# Antibody Fv variants against an Xre/MbcA/ParS-like antitoxin domain

The target was the antitoxin Xre/MbcA/ParS-like toxin-binding domain-containing protein from Roseobacteraceae.

Target sequence: MAFMDHPSEEERTATLELIELATPWAGGSEAEAIAWFTSQPLPSFGGQTAADLVRDGRAEAVRRYLSRIGVGGFS

Starting Fv, numbered sequentially along each chain: VH: QVQLVQSGAEVKKPGSSVKVSCKASGYTFEQYSLSWVRQAPGQGLEYLGYILPILDVTNYNDKFKGRVTITADKSTSTAYMELSSLRSEDTAVYYCARLSSGDSPKEEDVWGQGTMVTVSS VL: DVVMTQSPLSLPVTLGQPASISCRSSQSLDYSGVGTYLYWFQQRPGQSPRRLIYKVSNRDSGVPDRFSGSGSGTDFTLKISRVEAEDVGVYYCMQYRLFKLTFGQGTKLEIK

The two are predicted to dock like this:
């Protein structure tokens, strides 16, 4: 579908869900979770941000990453 | 210090559109979601939708079925809500608000002063 | 689509007496691993709303300690231990999840 841009509803929903999941790790600050999502390079993913990974269709990788830092405590 | 200042009251005819502006100051505008909520005379609060400007992500209350459009201009720190195909039941005070789901008291809500929109023939 | 139902809708109270407002959601507001997205707002006559309580029981800055929130799952309560004249207004519960908001109908608190 060459004429469709890809801000899909799936990408939008994943973005909001991941920001919500990140908020506890950002000290309970939604603004800090948004900043993390858009701007924090993730070493485990070659320096890509969470936003980059979602754009690449890898939202589940970000979800697993957040689940790991919640259990393992690697920050 | 954090403020949301809305455009002035409007009187509209049925079938027309209205666009309400909400200018933010005192914070990093694009980093926070901004919601639109209305209140008809003597009625409760009703959510319309929101925007997260840094990502240009919007979400809308399905009740309005594509009649509402929310946009933001990051360069002027201003959000806009446009409601089309106006009906008399759209007469209300329209608020913009910075609302947060965070666990921190630092993320207090901020409300605009409200914009009265009157739809009458 | 989460429906928020408040009771009572009208609450006349004598100054200095306690008040209690109930809010019920059609679905659980507990989000595993993140928290419970239930909020309380106050709207004084002629003013914009303001948040009193975030995530069930946490008071915002500047909210008097006579306000308290409690509950879990689908059932939540806002209590005012001793109503003061400045407490007159309409109180709303709200759910906020995935950046979607739903308000209850409101409870009008009046001094009798």
């Amino acid at each position: 579908m060459a004429f469709m841009d890809h801000p899909s509803e799936e990408e939008r929903t994943a973005t909001l869900e991941l920001i919500e999941l990140a908020t506890p790790w950002a000290g309970g600050s939604e603004a800090e979770a948004i900043a993390w999502f858009t701007s924090q390079p993730l070493p485990s993913f070659g320096g890509q941000t969470a936003a980059d990974l979602v754009r690449d269709g890898r939202a589940e990788a970000v979800r697993r990453y957040l689940s790991r830092i919640g259990v393992g405590g690697f920050s | 210090q954090v403020q949301l200042v809305q455009s002035g009251a409007e009187v509209k005819k049925p079938g027309s559109s209205v666009k309400v502006s909400c200018k933010a100051s005192g914070y990093t505008f694009e980093q926070y979601s901004l919601s639109w909520v209305r209140q008809a005379p003597g009625q409760g609060l009703e959510y319309l939708g929101y925007i997260l400007p840094i990502l240009d992500v919007t979400n809308y209350n399905d009740k309005f079925k594509g009649r509402v459009t929310i946009t933001a201009d990051k360069s002027t720190s201003t959000a806009y809500m446009e409601l089309s195909s106006l009906r008399s039941e759209d007469t209300a005070v329209y608020y913009c608000a910075r609302l947060s789901s965070g666990d921190s008291p630092k993320e207090e809500d901020v409300w605009g002063q409200g914009t009265m929109v009157t739809v009458s023939s | 689509d989460v429906v928020m139902t408040q009771s009572p809708l009208s609450l006349p109270v004598t100054l200095g007496q306690p008040a209690s407002i109930s809010c019920r959601s059609s679905q659980s507001l507990d989000y595993s691993g993140v928290g419970t997205y239930l909020y309380w707002f106050q709207q004084r006559p002629g003013q914009s709303p303001r948040r009193l309580i975030y995530k069930v029981s946490n008071r915002d800055s500047g909210v008097p300690d006579r306000f308290s929130g409690s509950g879990s799952g689908t059932d939540f309560t806002l209590k005012i231990s001793r109503v003061e004249a400045e407490d007159v207004g309409v109180y709303y519960c709200m759910q906020y999840r995935l950046f979607k908001l739903t308000f209850g109908q409101g409870t009008k608190l009046e001094i009798k």

All structures and outcomes came from comparing computed models, and none was measured.

## CDR-H2 and the third CDR loops

The first candidate combined H:L52G + L:L98I (H: and L: mark the binder's heavy and light chains, and target residues have no prefix). H:L52 had rested against I34, while L:L98 had touched E17 and E20, with a backbone hydrogen bond to the latter. The pair ranked far worse than the starting design, which remained the reference, the best design so far. No reliable binding pose emerged. Glycine may have stripped the cover from I34, or isoleucine's branching may have disturbed CDR-L3.

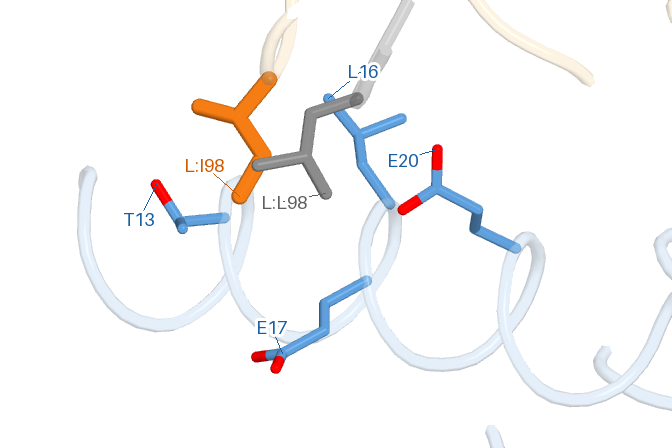
L:L98I is overlaid on the reference pose near T13, L16, E17 and E20, with the old side chain gray, the new one orange and target residues blue. In every panel, a dashed line is a polar contact in that particular model; the text goes by what most predictions agree on, which may be fewer bonds.

H:Y50W + H:V57Q changed two residues that lay against L16, with H:V57 also reaching R12. Predicted binding was far weaker, and the Fv could not be placed with confidence. A larger ring or a polar amide might have suited nonpolar L16 poorly, but neither was tried alone.

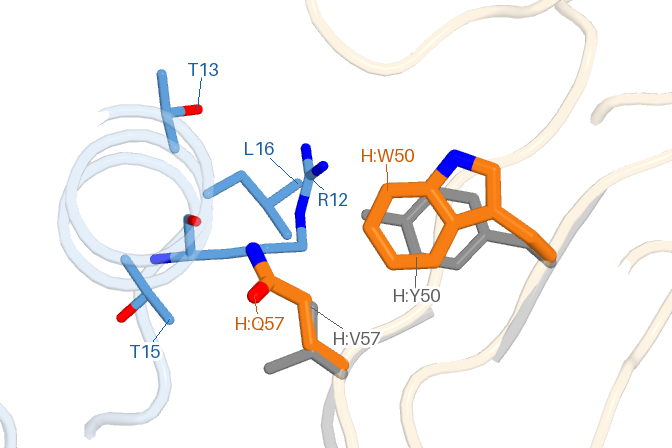
H:Y50W + H:V57Q is laid onto the reference pose beside R12, T13, T15 and L16.

In H:S101D + L:F99Y, the serine had hydrogen-bonded to E30, and the phenylalanine had sat among L16, I19 and E30. The modelled interaction became much weaker, leaving the pose uncertain. Aspartate probably repelled E30, and tyrosine's hydroxyl may have been hard to accommodate in a partly nonpolar site.

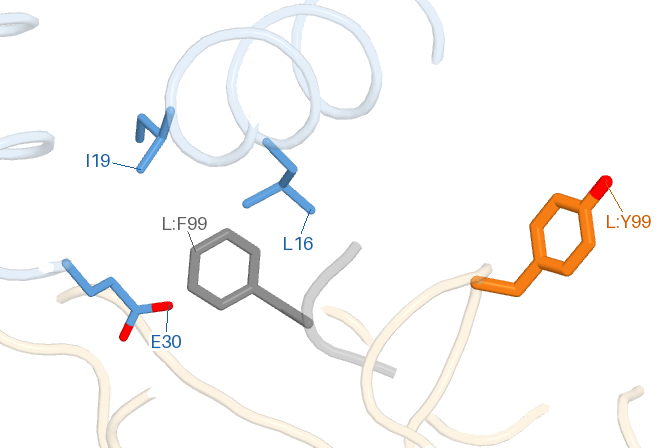
L:F99Y is shown on the reference pose with L16, I19 and E30.

H:L55Q replaced a leucine in contact with F37 and T38. This candidate ranked far lower and had no dependable pose. Glutamine is similar in size but polar, so this patch likely needed a hydrophobic partner.

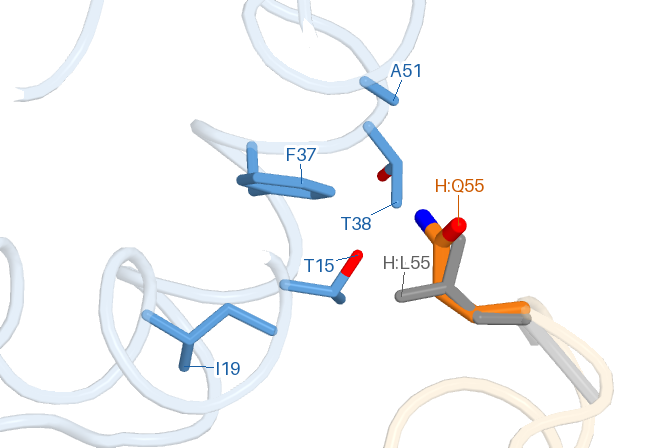
H:L55Q is overlaid on the reference pose among T15, I19, F37, T38 and A51.

L:R97N altered an arginine that only grazed E20. The edit was expected to reduce affinity sharply, and the complex could not be modelled reliably. So slight a contact did not explain the loss, although the positive charge may have mattered near the target's glutamates.

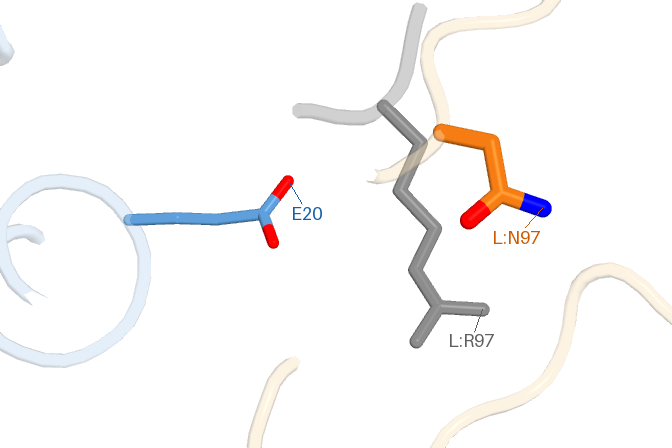
L:R97N appears on the reference pose next to E20.

H:N59D changed a residue with no consistent target contact. It ranked better and became the reference. The aspartate also lacked a steady contact, but hydrogen bonds appeared from the H:S101 backbone to E30 and from L:Y37 to E20, and L:F99 reached I34. Meanwhile, H:Y50 and H:V57 left L16, and L:L98 lost its backbone bond to E20. Attraction between the new negative charge and nearby R12 was a plausible reason for the gain.

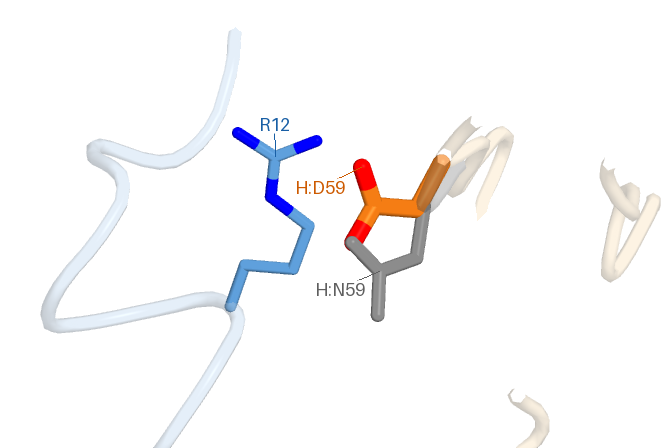
H:N59D is shown with target R12.

H:L52F put an aromatic ring in place of the leucine against I34. Predicted binding was much weaker than for the new reference. The ring still met I34, but H:L55 exchanged its T38 contact for T15, L:F99 lost I34, and the L:L98 backbone replaced L:Y37 in bonding to E20. The extra bulk seemed to displace neighboring contacts.

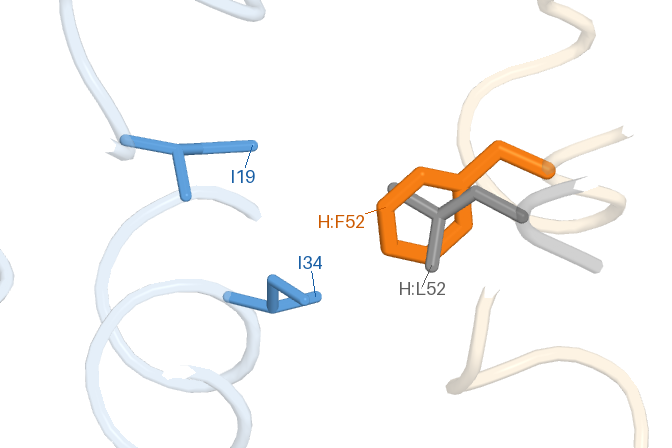
H:L52F is shown beside I19 and I34.

## The first CDR loops and CDR-L3

H:Q31I + L:V34R replaced a glutamine that brushed A31, I34 and A35 and a valine that lay against E20 and L21. The candidate ranked far worse, with no trustworthy pose. Branched isoleucine or long, charged arginine could have fitted badly, and the pairing left the cause open.

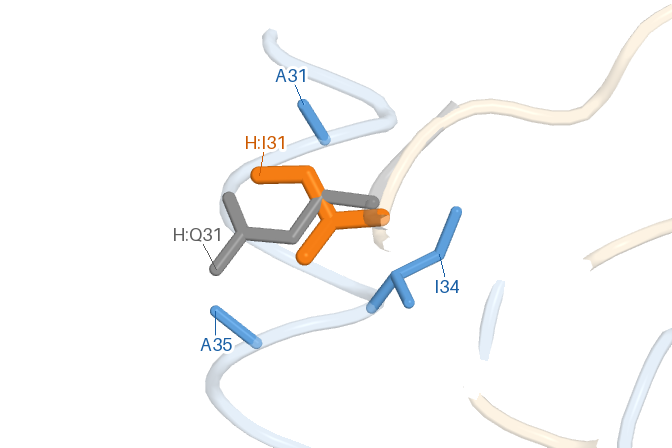
H:Q31I is laid onto the reference pose near A31, I34 and A35.

Next came L:Y96T + L:R97G. In the reference, L:Y96 hydrogen-bonded to E30, and L:R97 now leaned on E20 and formed a salt bridge with it. The modelled interaction weakened greatly, and no convincing placement was found. Removing partners for both glutamates was the likely cause, perhaps compounded by glycine loosening the loop.

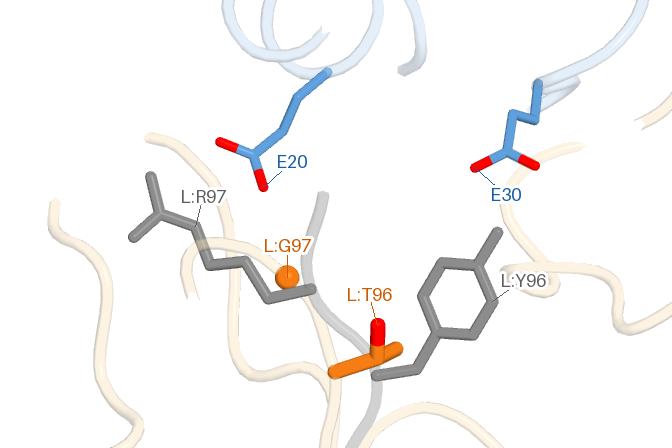
L:Y96T + L:R97G is overlaid on the reference pose with E20 and E30.

## The target's G28 loop and the helix beyond it

H:E107T shortened a glutamate that sat against S29 and hydrogen-bonded to it, touched E30, and bonded to the backbone of E30 and A31. It ranked lower. Threonine made no lasting target contact. The backbone bonds from H:S101 to E30 and H:D103 to G28 disappeared, and the L:L98 backbone again replaced L:Y37 at E20. Glutamate had probably capped the exposed backbone amides at the start of the helix, which threonine was too short to reach.

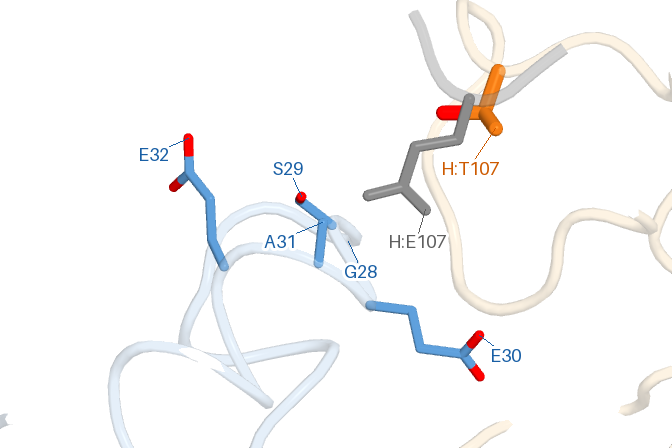
H:E107T is shown with G28, S29, E30, A31 and E32.

H:L55Q + H:S104L revisited the leucine against F37 and T38 and also changed a serine that touched S29 and shared a backbone hydrogen bond with G28. Predicted binding was far weaker, and the pose was unresolved. H:L55Q had fared similarly alone, so little could be inferred about H:S104L.

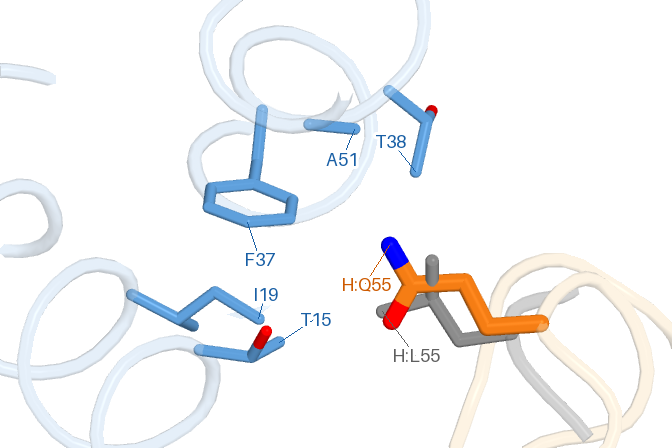
H:L55Q from this pair appears on the reference pose with T15, I19, F37, T38 and A51.

H:Q31F replaced the glutamine that skimmed A31, I34 and A35. This edit was expected to enhance affinity and joined H:N59D in the reference. The ring settled against A35, while the H:S101 backbone bond to E30 was lost. A broad nonpolar face probably covered the small alanine better than glutamine had. Whether isoleucine could do the same remained unknown, since it had been tried only with L:V34R.

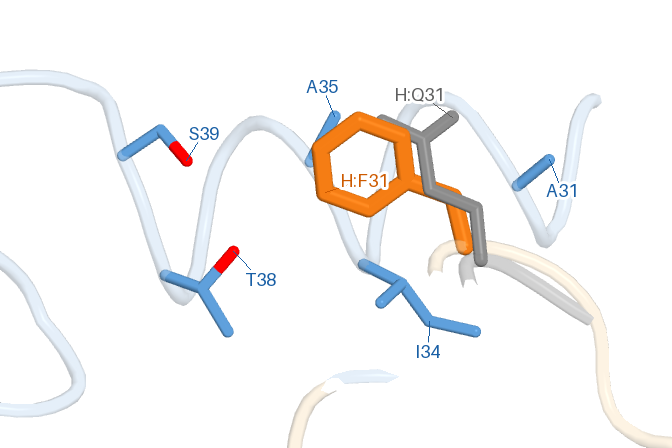
H:Q31F is shown alongside A31, I34, A35, T38 and S39.

## The target helix from R12 to L21

L:V34Y enlarged the valine touching E20 and L21. The ranking was essentially unchanged, and the reference kept valine. Tyrosine met L21 and P24, apparently trading one contact for another of similar value.

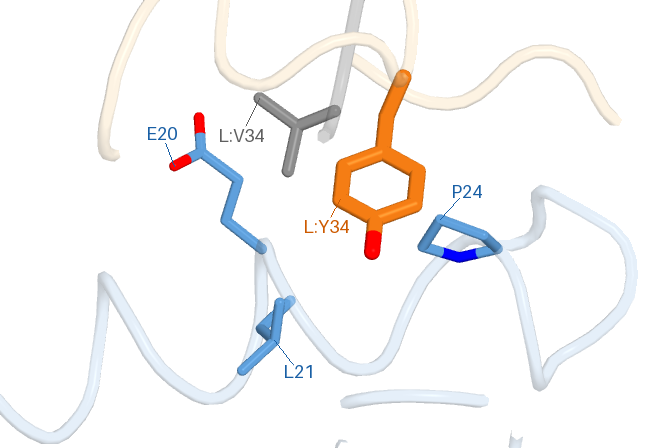
L:V34Y is shown with E20, L21 and P24.

L:V34A trimmed the same valine beside E20 and L21. Predicted binding again stayed about level, and the edit was not carried forward. Alanine kept only a faint contact with E20. Tolerance of both larger and smaller side chains suggested that packing here contributed little.

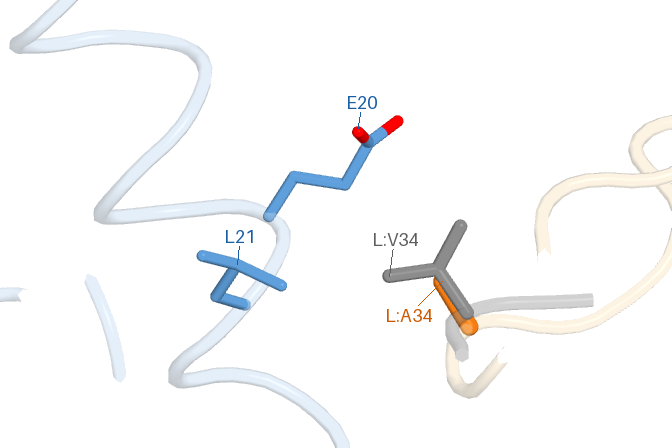
L:V34A is shown near E20 and L21.

H:L52I + H:V57I reshaped the leucine against I34 and lengthened the valine against R12. The modelled interaction got stronger, and both edits entered the reference. H:I52 retained I34, while H:I57 spanned R12, T15 and L16. That wider coverage may have explained the gain, though neither edit was isolated.

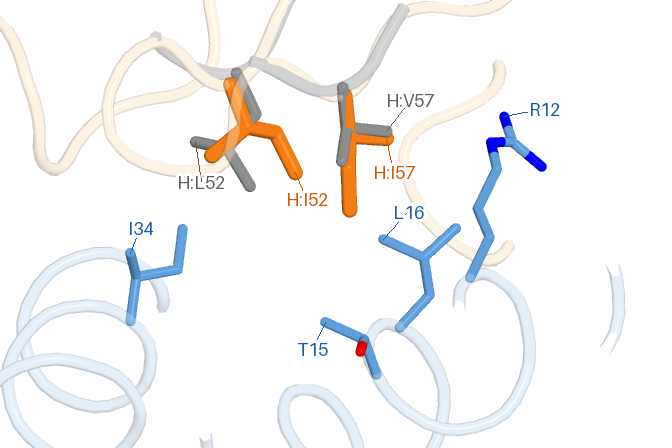
H:L52I + H:V57I is shown with R12, T15, L16 and I34.

## The whole interface

The best design overall carried H:Q31F + H:L52I + H:V57I + H:N59D. It ranked far higher than the start and had a confidently predicted interface, in which H:D59 formed a salt bridge with R12.

Final Fv: VH: QVQLVQSGAEVKKPGSSVKVSCKASGYTFEFYSLSWVRQAPGQGLEYLGYIIPILDITDYNDKFKGRVTITADKSTSTAYMELSSLRSEDTAVYYCARLSSGDSPKEEDVWGQGTMVTVSS VL: DVVMTQSPLSLPVTLGQPASISCRSSQSLDYSGVGTYLYWFQQRPGQSPRRLIYKVSNRDSGVPDRFSGSGSGTDFTLKISRVEAEDVGVYYCMQYRLFKLTFGQGTKLEIK

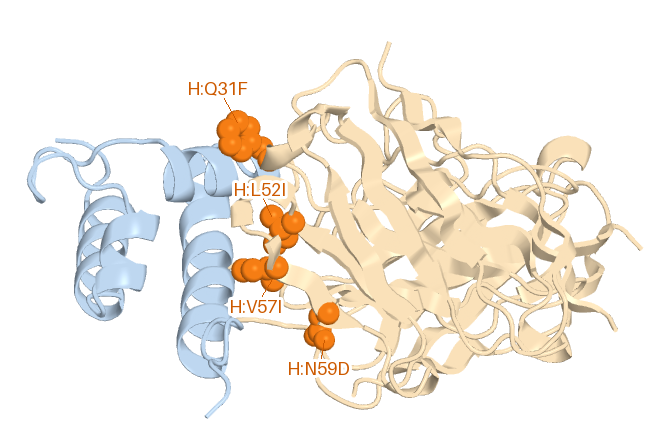
The final complex is shown with the target pale blue, the binder pale orange and side chains that differ from the start as orange spheres.

The predictions favored nonpolar cover for the target's helices: phenylalanine at H:31 over I34 and A35, leucine or isoleucine at H:52 against I34, leucine at H:55 against F37 and T38, and isoleucine at H:57 across R12, T15 and L16. L:L98 and L:F99 extended this surface, though both were changed only in pairs.

They also favored complementary polar groups around it: aspartate at H:59 for R12, arginine at L:97 for E20, and glutamate at H:107 for S29 and the adjoining helix backbone. The neutral hydroxyls of H:S101 and L:Y96 served E30. Position L:34 accepted alanine, valine or tyrosine about equally.

The clearest things to avoid, by these predictions, were an aromatic ring at H:52, a polar amide at H:55, loss of the arginine at L:97 and a short neutral residue at H:107. Glycine at H:52, tryptophan at H:50, glutamine at H:57, an acid at H:101 and arginine at L:34 were also suspect, but only on the evidence of paired edits.